Mutating an antibody Fv against a CheW-like protein

The target is a CheW-like domain-containing protein from a Chloroflexota bacterium, possibly just one domain of it. The site is a helical face with neighbouring loops and short strands.

Target sequence: MRVIFEDVVVPDVGSLDLSVPATPEIRISAVRARQLVGIYMGNYVGLFLHGQTLDELVVREDRVYWRVPVILSRGRQGRIGIVGAVDVDADTGELMLDDLLIAEIKENARNLTTRQALEPVG

Starting Fv: VH: QVQLQESGPGLVKPSETLSLTCTVSGGSISSRNSFYGWIRQPPGKGLEWIGSIDYEGITSYNPSLKSRVTISVDTSKNQFSLKMNSMTAADTAVYYCAREDFLSDSDLFDRNNPPRFYWGQGTLVTVSS VL: QSALTQPPSVSGAPGQRVAISCTGSSARIGSIAFVHWYQQLPRTAPKLLIYGADRRPSGVPDRFSGSQSGTSASLVITGLQPEDEADYFCQSVRGNIGSLVFGTGTKVTVL

All structures and binding outcomes here are computed predictions, not measurements. Numbering is sequential along each chain. Binder residues carry a VH or VL label, and unlabelled residues are the target's.

At the start, VH CDR-H3 and the VL loops surround the stretch from Ile39 to His50, while VH CDR-H1 and CDR-H2 meet Arg32 and Ile28. Each trial is compared with the template, the best design so far.

1. VH R32G with VL I97P increases predicted affinity. In CDR-H1, VH Gly32 keeps the backbone hydrogen bond to target Arg32, which needs no side chain. In CDR-L3, VL Pro97 lies against Ile39 and Tyr40 as the isoleucine did, though VL Asn96 loses contact with Glu94 and Leu95. Removing a positive charge near Arg32 or stiffening the loop might help, but the two are not separated. Both enter the template.

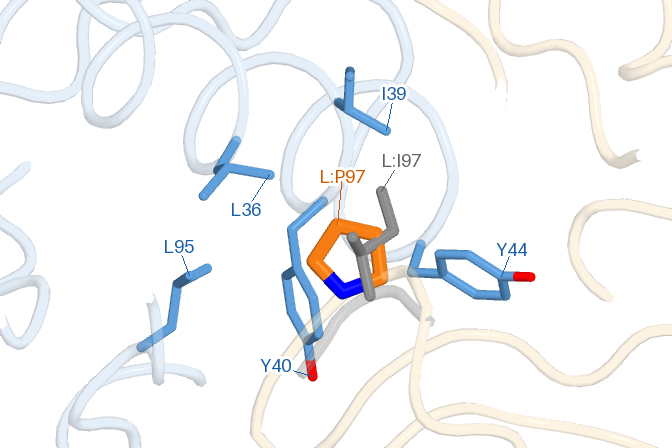
VL I97P near Ile39 and Tyr40, with the old side chain gray, the new one orange and target residues blue. Each close-up shows one of several predicted models, with close polar atoms joined by dashes; the description keeps to bonds found in a majority of the models.

2. With VH F102L, predicted affinity is about unchanged. The CDR-H3 phenylalanine spans Ile39, Asn43 and Tyr44, whereas leucine reaches only Ile39. New contacts may compensate, including VH Glu100 against Tyr44 and a hydrogen bond from VL His36 to the Asn43 backbone. The template keeps phenylalanine.

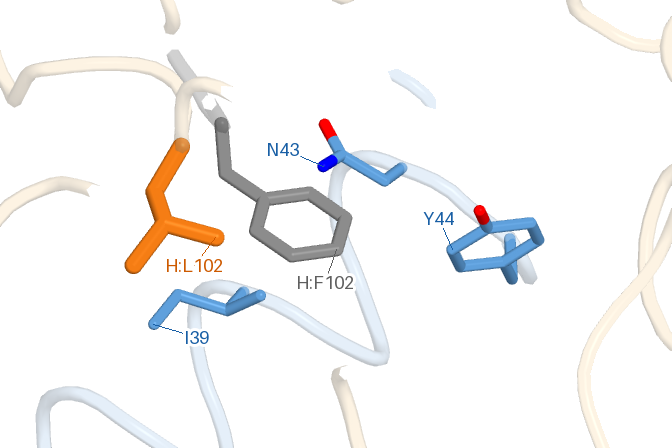
VH F102L beside Ile39, Asn43 and Tyr44.

3. VH F102V decreases predicted affinity. Valine also retains only Ile39, and new contacts from VH Glu100 and VH Pro115 to Asn43 do not rescue it. Leucine gives up the same partners without penalty, so that loss alone cannot explain the result. Perhaps the shorter, beta-branched valine fills the space less well. It is discarded.

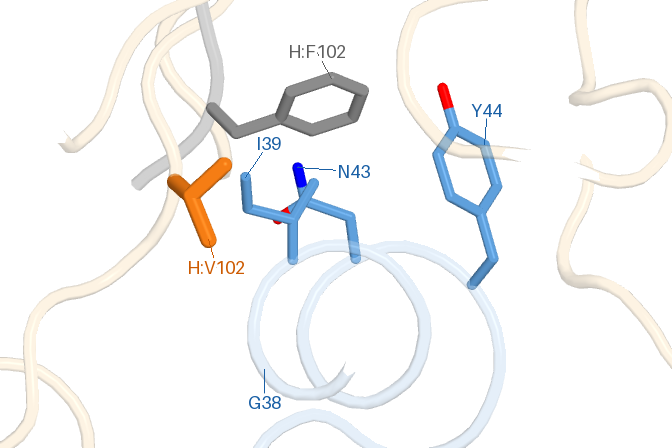
VH F102V with Gly38, Ile39, Asn43 and Tyr44.

4. Predicted affinity decreases sharply with VL G95D. This CDR-L3 glycine makes a backbone-to-backbone hydrogen bond with target Leu95. The variant cannot be placed reliably on the target, so its contacts are unknown. The loop may need glycine's flexibility or lack room for a charged side chain. Glycine stays.

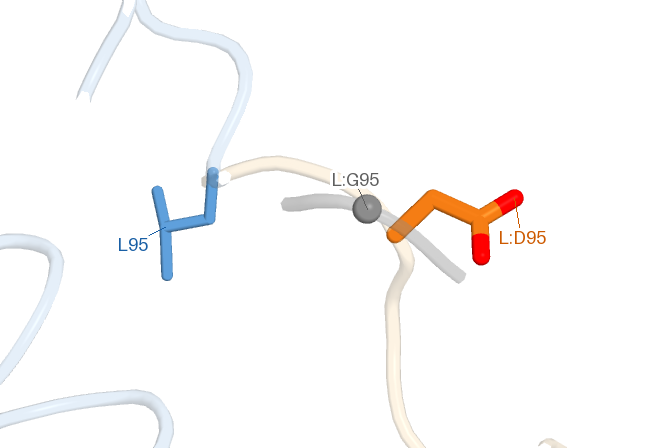
VL G95D near target Leu95, with the variant laid onto the earlier design's pose.

5. VH L108R increases predicted affinity. In the template this CDR-H3 leucine rests against His50. Arginine lies along Gly42 and Leu47 and hydrogen-bonds to His50 and the backbone of Gly38, Leu47 and Leu49. Its guanidinium group is a good donor for backbone carbonyls, which probably outweighs the loss of the salt bridge between VH Asp105 and Arg34. The mutation is kept.

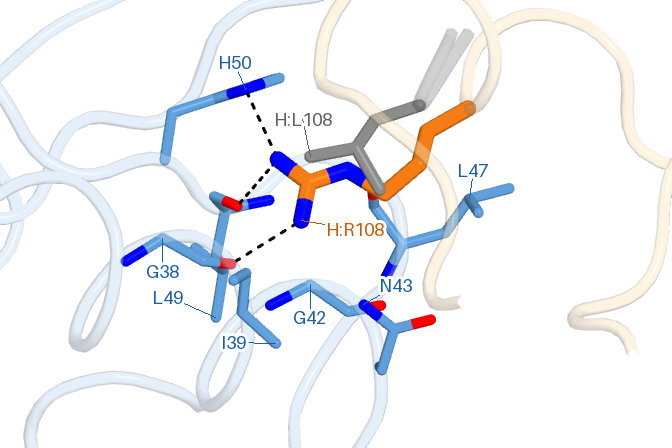
VH L108R among Gly38, Gly42, Leu47, Leu49 and His50.

6. VH D105Y brings an increase in predicted affinity. The CDR-H3 aspartate touches and hydrogen-bonds to His50. Tyrosine covers Phe48, His50 and Ser73 and bonds to the backbone of Ser73 and Gly75, so a ring with a polar tip seems to suit this partly aromatic patch. Elsewhere, VH Glu56 gains a salt bridge to Arg32, while VH Arg108 loses its bond to His50. Tyrosine joins the template.

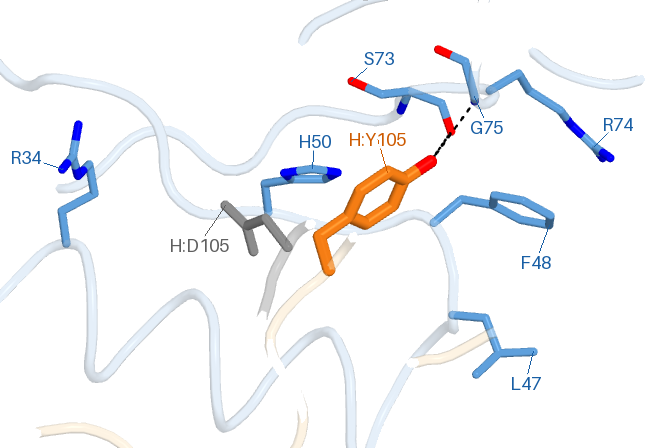
VH D105Y near Phe48, His50, Ser73 and Gly75.

7. Together, VH F109Y, VH P115L, VL A33P and VL V93P increase predicted affinity. In CDR-H3, VH Tyr109 keeps Phe48 but leaves Leu47, and VH Leu115 grazes Asn43 where proline had no lasting contact. In CDR-L1, VL Pro33 settles against Tyr44, which alanine only brushed. VL Pro93 preserves valine's contacts with Tyr40 and Tyr44, and VH Leu103 gains a backbone hydrogen bond to Asn43. Proline rings often sit well on tyrosines, but no single mutation can take the credit. All four carry forward.

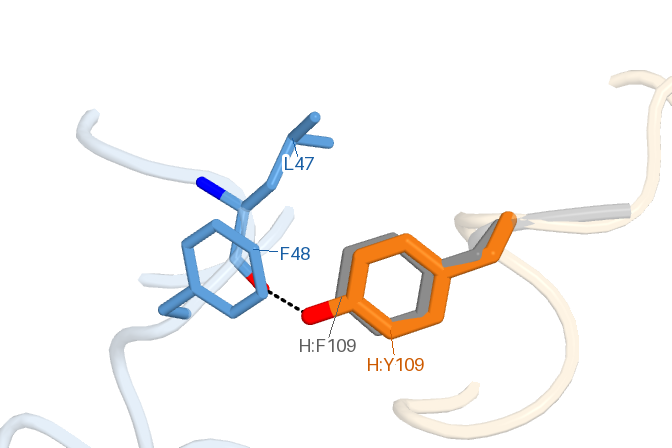
VH F109Y beside Leu47 and Phe48.

8. Combining VH F102Y, VH Y109L and VH P114E increases predicted affinity. VH Tyr102 keeps the ring's contacts with Ile39, Asn43 and Tyr44 and adds a hydrogen bond to Tyr44. VH Leu109 still meets Phe48, so that contact needs no aromatic ring. VH position 114 has no consistent partner before or after. The added bond is a plausible cause, though it is not isolated. This becomes the template.

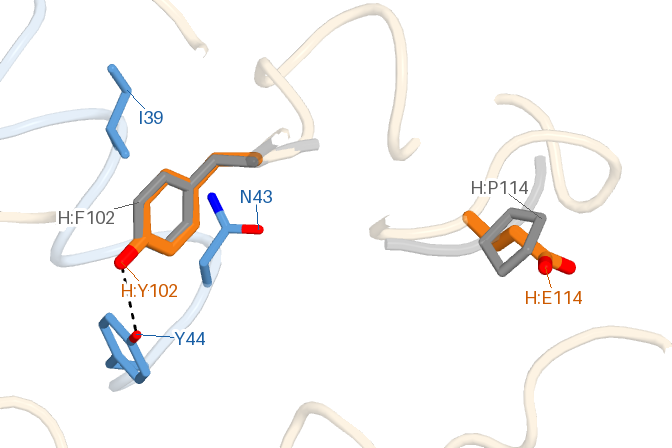
VH F102Y and VH P114E, with Ile39, Asn43 and Tyr44.

9. VH N33L, VH D54W, VH E56W and VH L109S produce a large decrease in predicted affinity. VH Leu33 presses against Gln35 and Ile39, where asparagine only brushed Ile39. In CDR-H2, VH Trp54 trades the Arg32 salt bridge for contact with Leu36 and Ile39, and VH Trp56 leans on Arg32, which glutamate only skimmed. VH Ser109 lets go of Phe48. VH Gly32 also loses its bond to Arg32, and VH Phe35 loses Leu36 and Ile39. The added bulk seems to displace useful contacts, though the blame cannot be divided. None is kept.

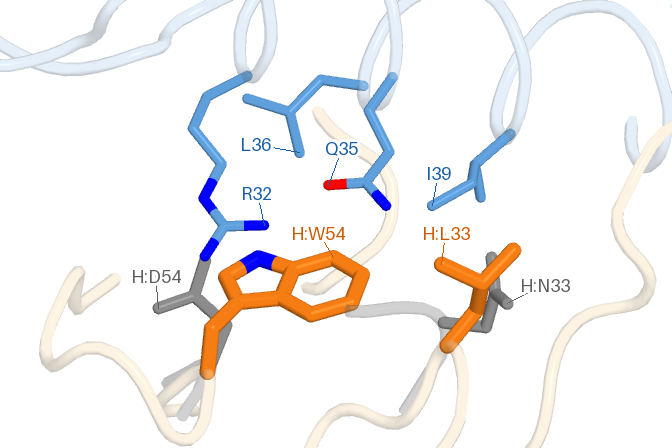
VH D54W and VH N33L near Arg32, Gln35, Leu36 and Ile39.

10. Reverting with VH Y105D leaves predicted affinity roughly level. Aspartate gives up Phe48 and Ser73 but touches and hydrogen-bonds to His50. Tyrosine's advantage in trial 6 therefore seems to depend on the surrounding sequence, and in this template it no longer bonds to the Ser73 and Gly75 backbone. It stays nonetheless.

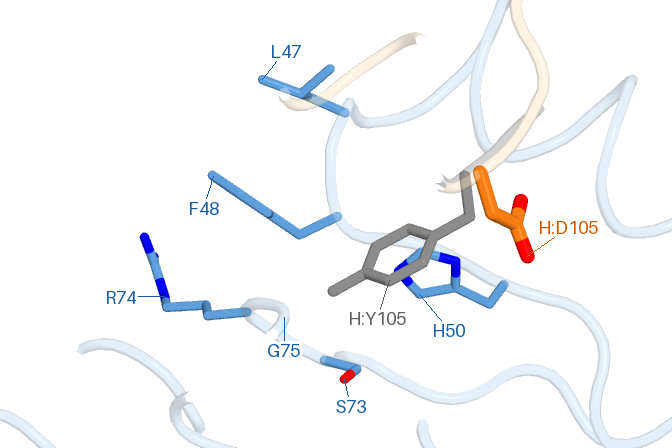
VH Y105D near Phe48, His50 and Ser73.

11. Predicted affinity decreases with VH G32R, VH R108L, VL P93T and VL P97I. VH Arg32 retains the backbone bond to target Arg32, VL Thr93 still meets Tyr40 and Tyr44, and VL Ile97 adds Leu36 to Ile39 and Tyr40. VH Leu108 remains against Gly42 and Leu47 but cannot make arginine's hydrogen bonds to the Leu47 and Leu49 backbone. That loss fits trial 5, although the set also undoes trial 1 and costs VL Ile32 its backbone bond to Lys106. The template stands.

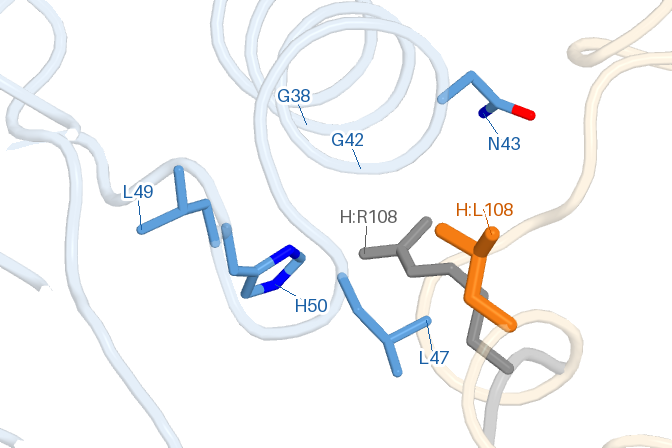
VH R108L with Gly42, Leu47 and Leu49.

12. VH D54P, VH Y55F, VH I58M and VH Y105K decrease predicted affinity steeply. VH Pro54 forfeits the Arg32 salt bridge, VH Phe55 loses tyrosine's faint touch on Arg32, and VH Met58 shifts from Ile28 to Thr92. VH Lys105 keeps only His50. As in trial 9, both the salt bridge and VH Phe35's hold on Leu36 and Ile39 disappear. This suggests they matter, though neither is tested alone. The set is dropped.

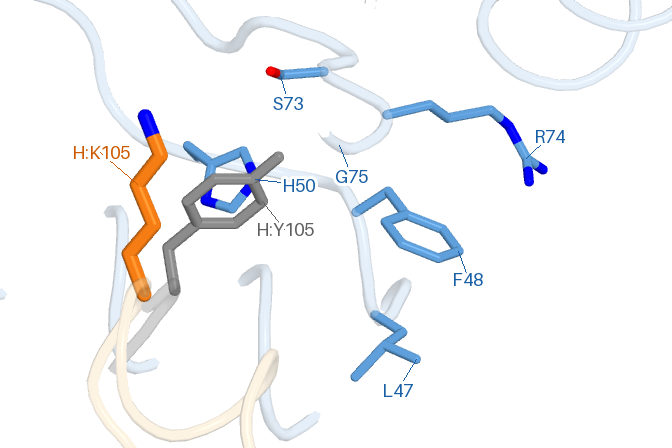
VH Y105K near Phe48, His50 and Ser73.

13. VH R111L makes little difference to predicted affinity. Neither side chain at this CDR-H3 position holds a persistent target contact, which probably explains the tolerance. Arginine remains.

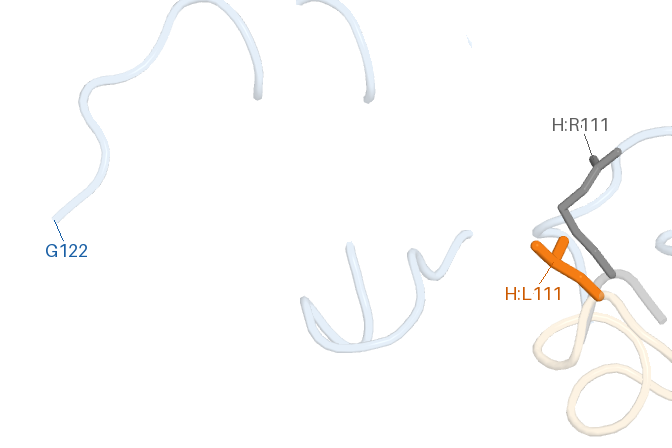
VH R111L, shown with target Gly122.

14. After VH L103I, predicted affinity is about the same. Both residues bond to Asn43 through their own backbone, which a swap between similar hydrophobic side chains can preserve. VL Ser26 and VL Ser31 pick up Asp99, while VH Tyr105 slips off Ser73. Leucine is retained.

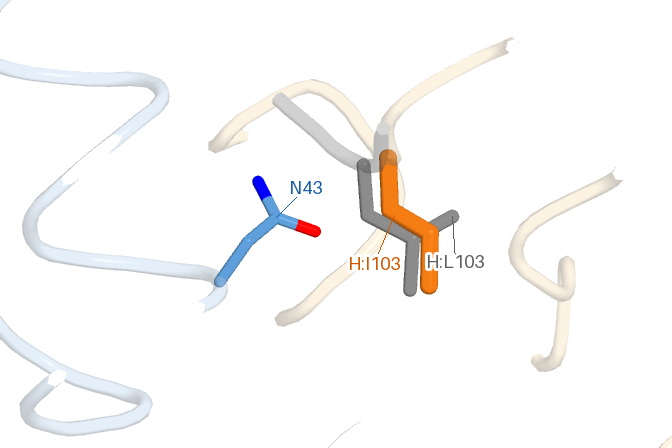
VH L103I beside Asn43.

15. With VH Y102F, VL S31G, VL P93F and VL G95S, predicted affinity decreases greatly. VH Phe102 keeps its ring contacts but loses the bond to Tyr44, and VL Gly31 loses serine's bond to Lys106. VL Phe93 adds Leu97 to Tyr40 and Tyr44. VL Ser95 meets Leu97 and Asp98 and bonds to Asp99, where glycine only grazed Tyr40 and Leu97. Meanwhile, VL Asn96 loses its hold on Gly93, Glu94 and Leu95. A disturbed CDR-L3 would fit trial 4, but the cause is not isolated. All four are discarded.

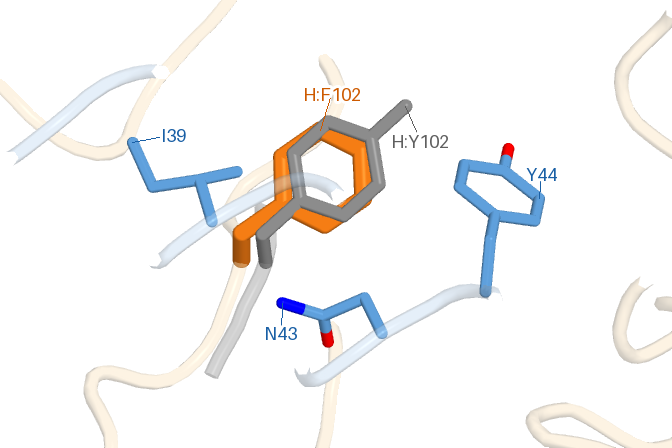
VH Y102F beside Ile39, Asn43 and Tyr44.

The best design is the template from trial 8, with a confidently modelled interface and far higher predicted affinity than the start. It carries VH R32G, F102Y, D105Y, L108R, F109L, P114E and P115L, plus VL A33P, V93P and I97P.

Final Fv: VH: QVQLQESGPGLVKPSETLSLTCTVSGGSISSGNSFYGWIRQPPGKGLEWIGSIDYEGITSYNPSLKSRVTISVDTSKNQFSLKMNSMTAADTAVYYCAREDYLSYSDRLDRNNELRFYWGQGTLVTVSS VL: QSALTQPPSVSGAPGQRVAISCTGSSARIGSIPFVHWYQQLPRTAPKLLIYGADRRPSGVPDRFSGSQSGTSASLVITGLQPEDEADYFCQSPRGNPGSLVFGTGTKVTVL

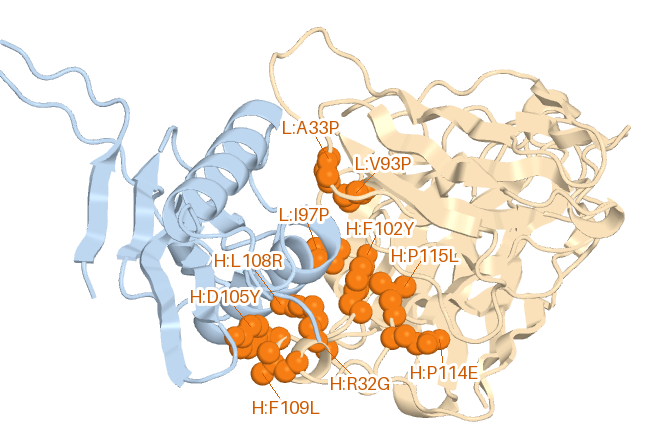
The final complex, with the target pale blue, the binder pale orange and side chains that differ from the start as orange spheres.

For this target, the predictions favor ring-shaped side chains around Ile39, Tyr40 and Tyr44: tyrosine at VH 102, prolines at VL 33, 93 and 97, and the original VL Phe34 and VL His36. The tyrosine and prolines are supported only in combination with other mutations. The clearest single preference is arginine at VH 108, bonding to the backbone of Leu47 and Leu49. Nearby, Phe48 takes a hydrophobic partner at VH 109, while His50 accepts tyrosine or aspartate at VH 105.

The predictions also favor keeping VH Asp54 paired with Arg32, VH Phe35 against Leu36 and Ile39, and VL Gly95 beside VL Asn96, which holds the Gly93 to Leu95 loop. They argue against valine at VH 102, aspartate at VL 95 and, less directly, bulky or proline replacements for VH Asp54.